# Reshaping a minibinder against methyltransferase type 11

Our target is a protein annotated as methyltransferase type 11, possibly just one domain of it.

Here is the target: MKIKITKVDTLNGDGSITLEECGLKIGEVLEVDGHFNDGSYCVIAPRNSEFIQAGDNISVSKDECEVVEE

And here is our starting minibinder: NNRSRALMLHYLRHDFGRRAMEQLPGNPAARRAAQEVVVETARAMARLLRRGELTEAEVDRVFDRHEAALRARGLDPDIMRRHVLEALRAQ

Predicted structure:
Amino acid sequence: MKIKITKVDTLNGDGSITLEECGLKIGEVLEVDGHFNDGSYCVIAPRNSEFIQAGDNISVSKDECEVVEE
Amino acid sequence: NNRSRALMLHYLRHDFGRRAMEQLPGNPAARRAAQEVVVETARAMARLLRRGELTEAEVDRVFDRHEAALRARGLDPDIMRRHVLEALRAQ
Repeated sequence: MKIKITKVDTLNGDGSITLEECGLKIGEVLEVDGHFNDGSYCVIAPRNSEFIQAGDNISVSKDECEVVEE
Repeated sequence: NNRSRALMLHYLRHDFGRRAMEQLPGNPAARRAAQEVVVETARAMARLLRRGELTEAEVDRVFDRHEAALRARGLDPDIMRRHVLEALRAQ
């Protein structure tokens, strides 16, 4: 399954770390590598950023992406 | 492990700030004043987590460093620290 990132500036809670700060970009297509308990998608980070290394797992909420390949 | 780091980053991205702001219910001005310190506290831990260096001792050090600023904004850093340590131990 593949998702396209549609939003990178969501703050979860009042002042958390964003997907943009984790190095994700709007329009980027990523393969889903599982799900977290809240139903968010687990993807593999494609590049190093301040808070995550390339190859690490990261969560993407369903309202931050759209499914582009089942 | 990689999944444990992802779950801890999820906590720092999602739950840490939310639980902190619950100490300031119905007070948007207080929440705004606290936001910078809460974000910086989370970011300090996320940087350590990225390097594989977020230990209980380092969590204690982060909270010792931010204690005065958190208390000045009406937040109890002992509660926040306990929740972070619980999340870290659960991974």

The target's site spans a loop from Thr10 to Thr18, a strand surface including Phe36 and Ser59, and another loop around Phe51. The binder meets it with its first two helices. Every structure and effect we discuss is computed, and none has been confirmed by experiment. Each variant is built on the running best and compared with it.

## V59I + A87H

We begin with binder Val59 and Ala87, in helices 3 and 4, neither in steady contact with the target. The variant ranks better and becomes the running best. The new residues also stay off the target. Binder Leu9 gains contact with target Ile52, but the contacts don't clearly explain the improvement.

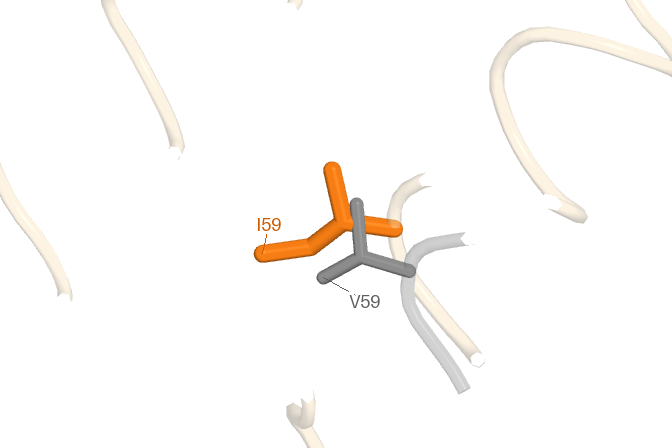
V59I has no target residue near enough to draw; in these close-ups, old side chains are gray, new ones orange and target residues blue. Throughout, dashed lines are the polar contacts of just the one model drawn; only those that persist from model to model count as bonds in the text.

## R43N

Binder Arg43, in helix 2, lies against target Ile17 and Phe51 and forms a salt bridge with Glu21. The modelled interaction gets much weaker. Asparagine keeps only Phe51, and is probably too short and polar to cover this partly hydrophobic patch.

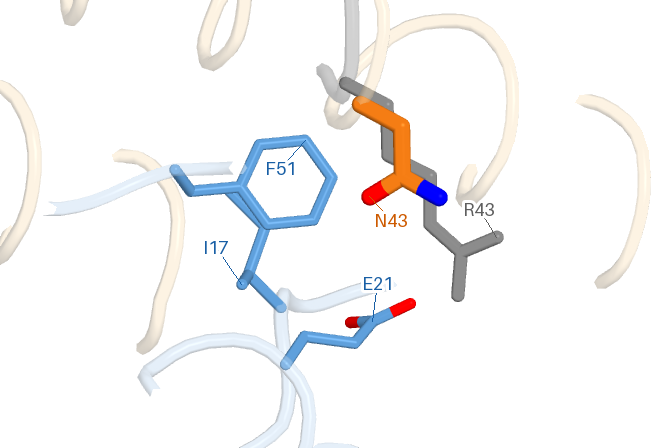
R43N with target Ile17, Glu21 and Phe51.

## R13Y

In helix 1, binder Arg13 hydrogen-bonds to target Ile17 and Ser59, rests against Ile17 and Leu19, and pairs with Glu64. This mutation is predicted to be severely damaging. No reliable binding arrangement emerges, plausibly because a rigid, neutral ring cannot reproduce arginine's network.

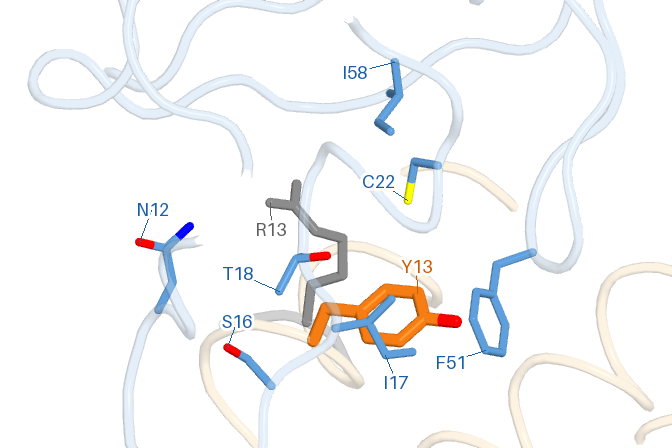
R13Y overlaid on the earlier pose, near target Ser16, Ile17 and Thr18.

## R43L + M45L

Binder Arg43 bridges target Ile17, Glu21 and Phe51, while Met45 has no lasting target contact. The pair is predicted to be advantageous, and we carry both forward. Leu43 touches the same residues without a salt bridge, and binder Leu12 and Gly17 gain backbone hydrogen bonds to target Ile17 and Gly15. Hydrophobic coverage may matter more than charge here, though we cannot separate the mutations.

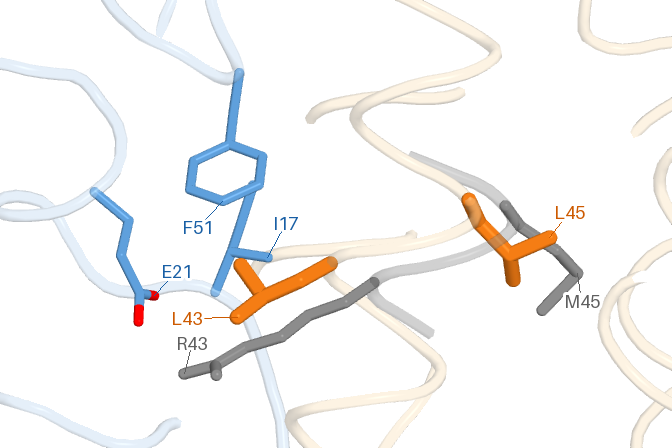
R43L + M45L with target Ile17, Glu21 and Phe51.

## H14F

Binder His14, in helix 1, hydrogen-bonds to target Asn12 and Ser59. With phenylalanine, the modelled interaction gets stronger, giving a new running best. The ring lies across target Asn12, Ser40, Ser59 and Ser61, and binder His10 gains a hydrogen bond to Ser40. Broad contact apparently outweighs the lost bonds, even on a polar surface.

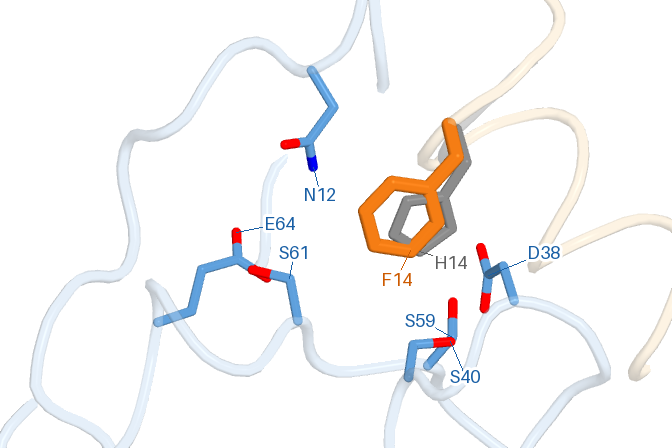
H14F with target Asn12, Ser40, Ser59 and Ser61.

## A6S + H10R

Binder Ala6 touches target Phe36 and Asn57; His10 touches Phe36 and Ser59 and hydrogen-bonds to Asp38 and Ser40. This variant ranks far lower. Ser6 loses Phe36, while Arg10 keeps its neighbours and forms a salt bridge with Asp38. Lost nonpolar contact or arginine's extra length could be responsible, and a new salt bridge guarantees nothing.

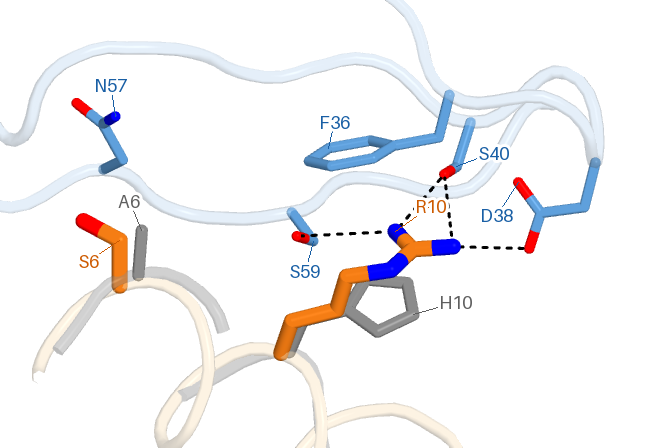
A6S + H10R with target Phe36, Asp38, Ser40, Asn57 and Ser59.

## R50N

Binder Arg50, in helix 2, follows the target loop from Ser49 to Gln53, hydrogen-bonding to the backbone of Ser49 and Glu50. The mutation is predicted to be tolerated, leaving the running best unchanged. Asparagine loses Ser49 but keeps the Glu50 and Gln53 bonds and contact with Phe51 and Ile52, so positive charge seems dispensable.

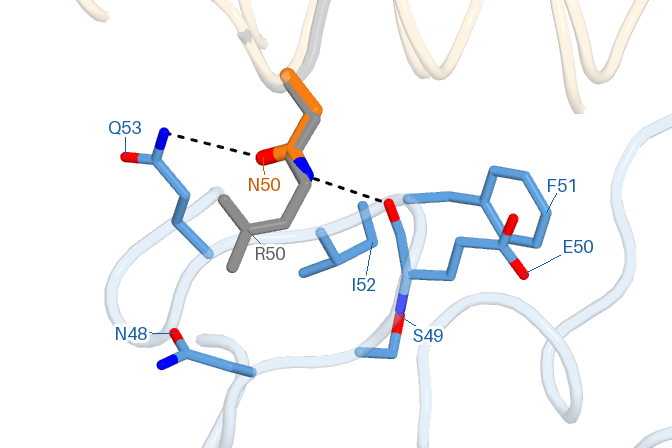
R50N with the target loop from Asn48 to Gln53.

## F14H + Q35L

Binder Phe14 covers target Asn12, Ser40, Ser59 and Ser61. Gln35, in helix 2, touches target Leu11 and Asp14 and hydrogen-bonds to the latter's backbone. The result ranks much worse. His14 returns to bonding with Asn12 and Ser59, and Leu35 keeps only Leu11. Undoing a helpful mutation probably costs something, and losing Asp14 may add to it.

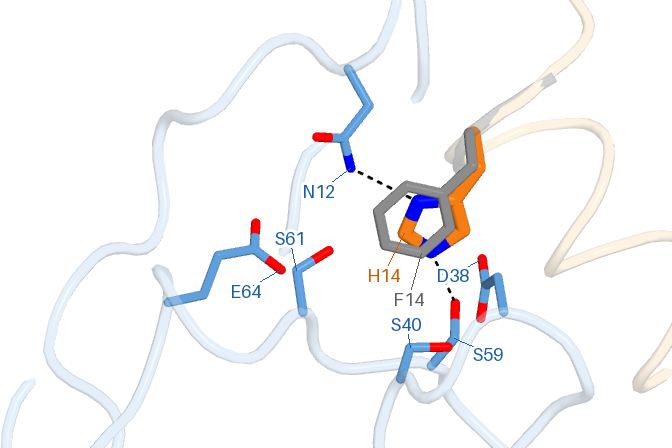
F14H with target Asn12, Ser40, Ser59 and Ser61.

## H10F + L43Y

Binder His10 bonds to target Asp38 and Ser40, while Leu43 meets Ile17, Glu21 and Phe51. Together, the mutations are predicted to be highly damaging. The binder's placement becomes uncertain. Phenylalanine cannot make histidine's hydrogen bonds, and tyrosine may crowd its patch.

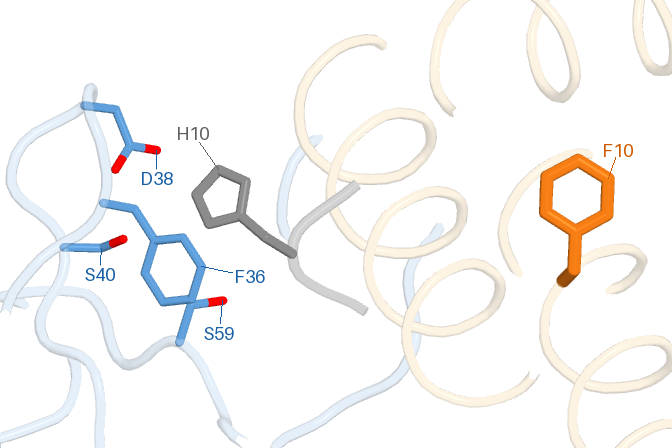
H10F overlaid on the earlier pose, with target Phe36, Asp38, Ser40 and Ser59.

## L12R + M21Y

In helix 1, binder Leu12 meets target Ile17 through side-chain contact and a backbone hydrogen bond, and Met21 touches target Asp14. The variant ranks far worse, with no dependable docked structure. Charge beside Ile17 or a bulky ring beside Asp14 could be the cause.

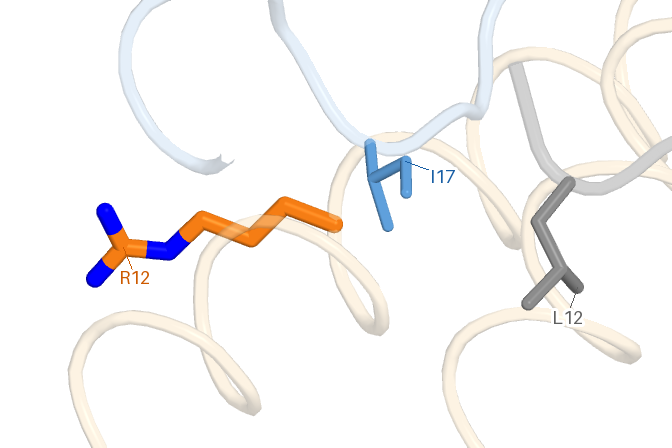
L12R overlaid on the earlier pose, with target Ile17.

## L12K + R50M

Binder Leu12 sits against target Ile17, and Arg50 bonds to the loop around Phe51. The modelled interaction becomes far weaker, and its geometry is unresolved. Lysine brings charge to a hydrophobic contact, while methionine removes side-chain hydrogen bond donors. Either might matter.

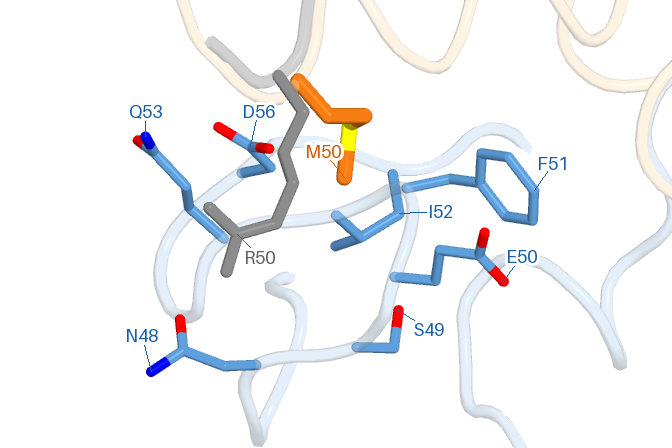
R50M overlaid on the earlier pose, with target Asn48 to Gln53 and Asp56.

## F16Q + R50Q

Binder Phe16, in helix 1, only grazes target Gly15, whereas Arg50 runs along Ser49 to Gln53. This pair ranks much lower and yields no trustworthy complex. Since asparagine is tolerated at position 50, suspicion leans toward losing Phe16, which may support the binder's own fold. That remains a guess.

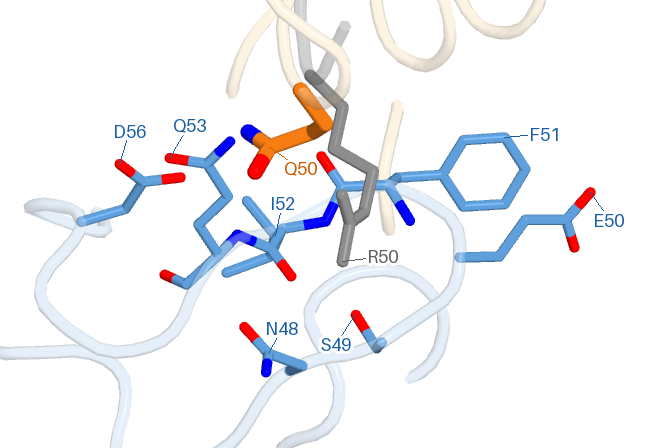
R50Q overlaid on the earlier pose, with target Asn48 to Gln53 and Asp56.

## G17F + R47L

Binder Gly17, in helix 1, makes a backbone hydrogen bond with target Gly15. Arg47, in helix 2, pairs with target Glu50 and touches Phe51. The prediction is that the pair is strongly damaging. Phe17 spreads over target Gly13 to Ser16, but the backbone bonds to Gly15 and Ile17 disappear, and Leu47 keeps only Phe51. The ring may displace the loop, with the lost salt bridge another possible cost.

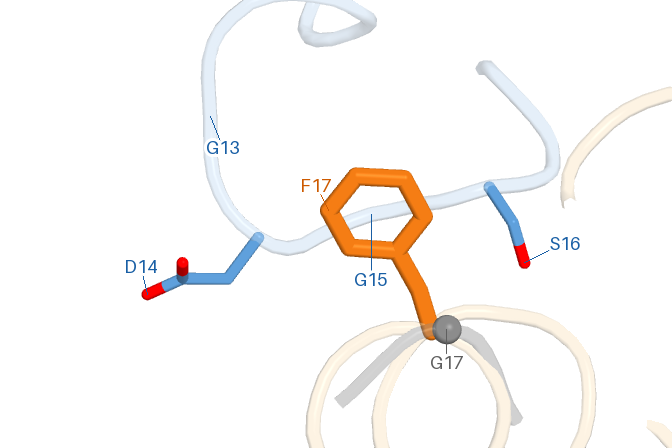
G17F with target Gly13, Asp14, Gly15 and Ser16.

## L9M + L43R

Binder Leu9, in helix 1, touches target Ile52 and Asp56, and Leu43 covers Ile17, Glu21 and Phe51. The variant ranks about level, so the running best stays. Met9 shifts to Phe51 and Arg43 restores the Glu21 salt bridge, while binder Leu12 loses Ile17. Gains and losses may cancel, and both arginine and leucine seem workable at position 43.

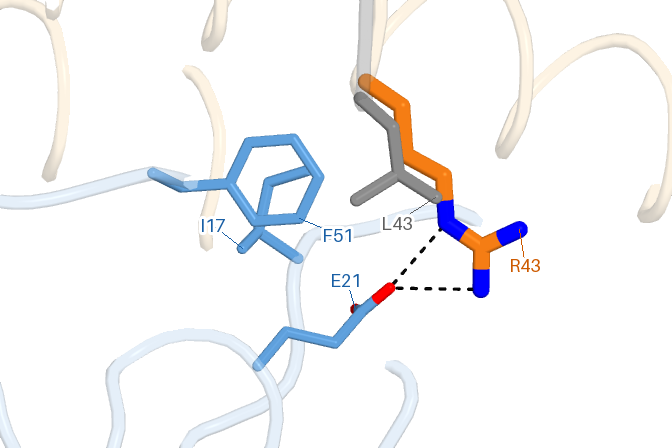
L43R with target Ile17, Glu21 and Phe51.

## L12Y + R13A

Binder Leu12 and Arg13 both hold target Ile17, and Arg13 also reaches Asn12, Leu19, Ser59 and Glu64. The modelled interaction is greatly weakened, with no settled orientation. Alanine removes arginine's side-chain network, a likely cause, though tyrosine may contribute.

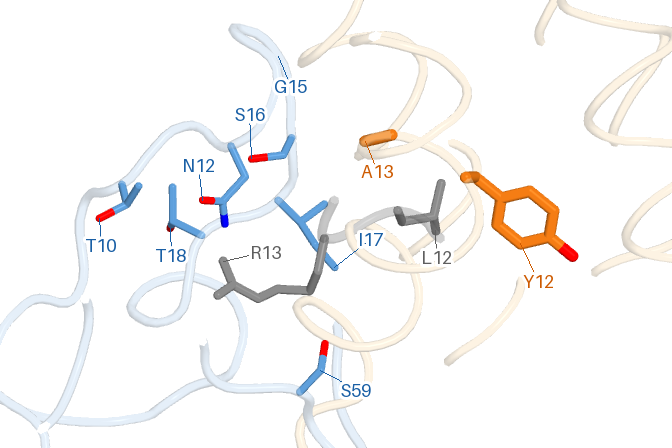
L12Y + R13A overlaid on the earlier pose, near target Asn12, Ile17 and Ser59.

## V39F

Binder Val39, in helix 2, rests against target Gly15. Phenylalanine here ranks far lower. It additionally reaches target Ser16 and Glu21, but binder Arg13 and Gly17 lose their backbone bonds to Asn12 and Gly15, and Gln35 loses Leu11. The larger side chain probably wedges the loop away.

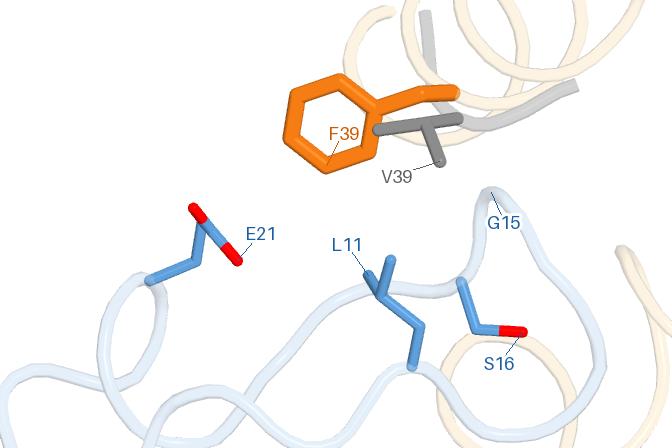
V39F with target Leu11, Gly15, Ser16 and Glu21.

## H10F + F16E

Binder His10 bonds to target Asp38 and Ser40, while Phe16 brushes Gly15. These mutations are predicted to be very damaging, leaving the docking uncertain. Histidine's hydrogen bonding is removed again, and glutamate might disturb the binder's core or repel this acidic target.

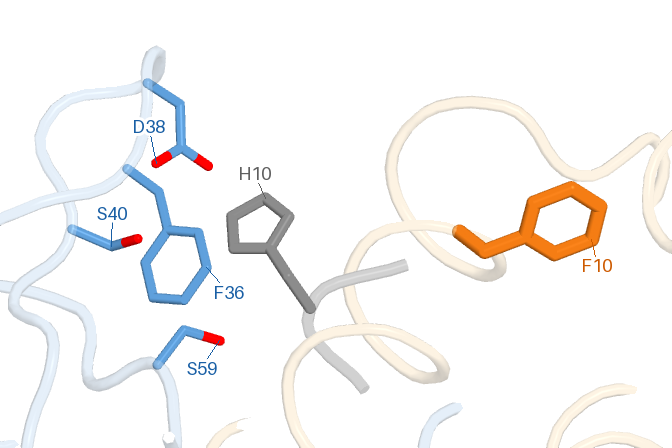
H10F overlaid on the earlier pose, with target Phe36, Asp38, Ser40 and Ser59.

## R13Y + M21L

Binder Arg13 links target Ile17, Ser59 and Glu64, and Met21 touches Asp14. The variant ranks much worse, without a credible bound structure. R13Y does this alone in an earlier design, so we learn little about Leu21.

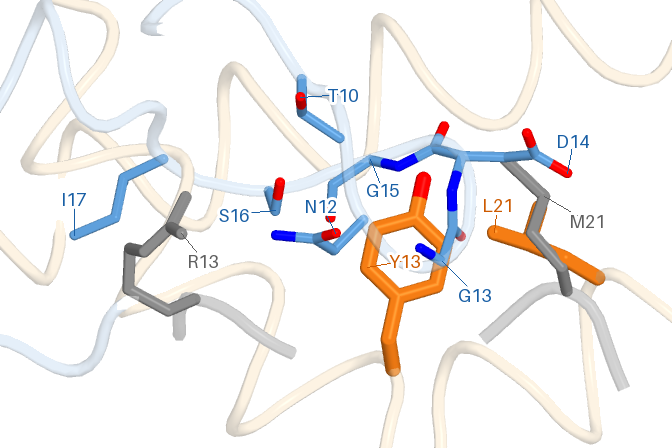
R13Y + M21L overlaid on the earlier pose, with target Thr10 and Asn12 to Ile17.

## H10L

Binder His10 lies against target Phe36 and Ser59 and bonds to Asp38 and Ser40. With leucine, the modelled interaction gets far weaker, and no convincing placement remains. This mutation isolates the position, suggesting that hydrophobic contact cannot replace a compact, hydrogen-bonding ring.

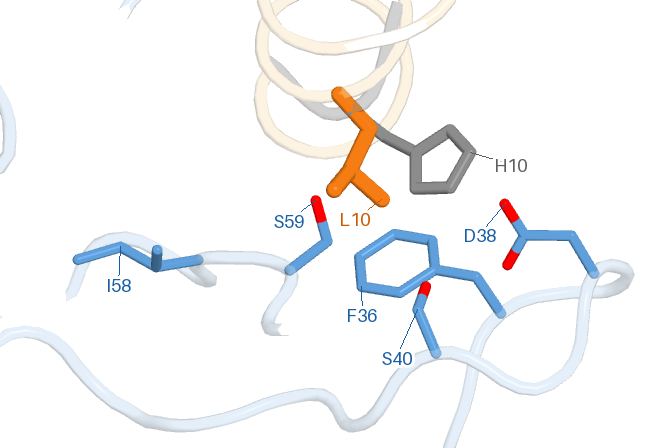
H10L overlaid on the earlier pose, with target Phe36, Asp38, Ser40, Ile58 and Ser59.

## The resulting design

The best design overall carries H14F + R43L + M45L + V59I + A87H. It ranks far higher than the start, with a confidently predicted interface.

Its sequence is: NNRSRALMLHYLRFDFGRRAMEQLPGNPAARRAAQEVVVETALALARLLRRGELTEAEIDRVFDRHEAALRARGLDPDIMRRHVLEHLRAQ

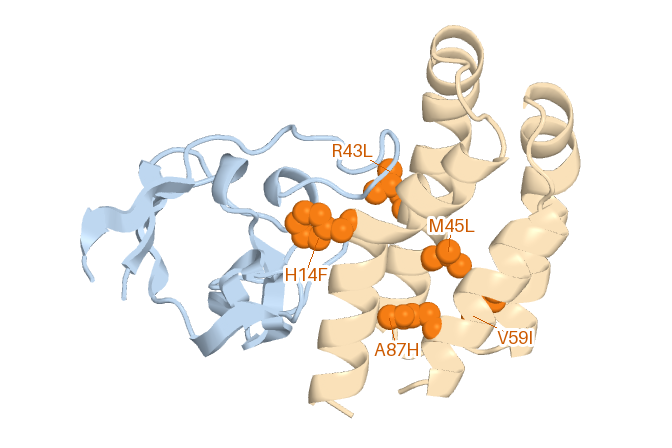
The final complex, with the target pale blue, the binder pale orange and side chains that differ from the start as orange spheres.

## What this target wants

The predictions favor a helix 1 anchored by binder His10, bonding to target Asp38 and Ser40, and Arg13, reaching the Ile17 backbone, Ser59 and Glu64. Next to them, they favor phenylalanine at binder position 14 across the target's serine-rich surface.

On helix 2, binder position 43 appears to need enough nonpolar reach to cover target Ile17 and Phe51: leucine or arginine, rather than asparagine. Position 50 accepts arginine or asparagine, both able to hydrogen-bond to the target's backbone.

Finally, the predictions favor a close fit to the target's Gly15 loop, so avoid bulk at binder Val39 and probably Gly17. Keeping binder Leu12, Phe16, Gln35 and Arg47 is prudent, though they change only in pairs. Extra contacts look unhelpful when they cost the backbone hydrogen bonds to that loop.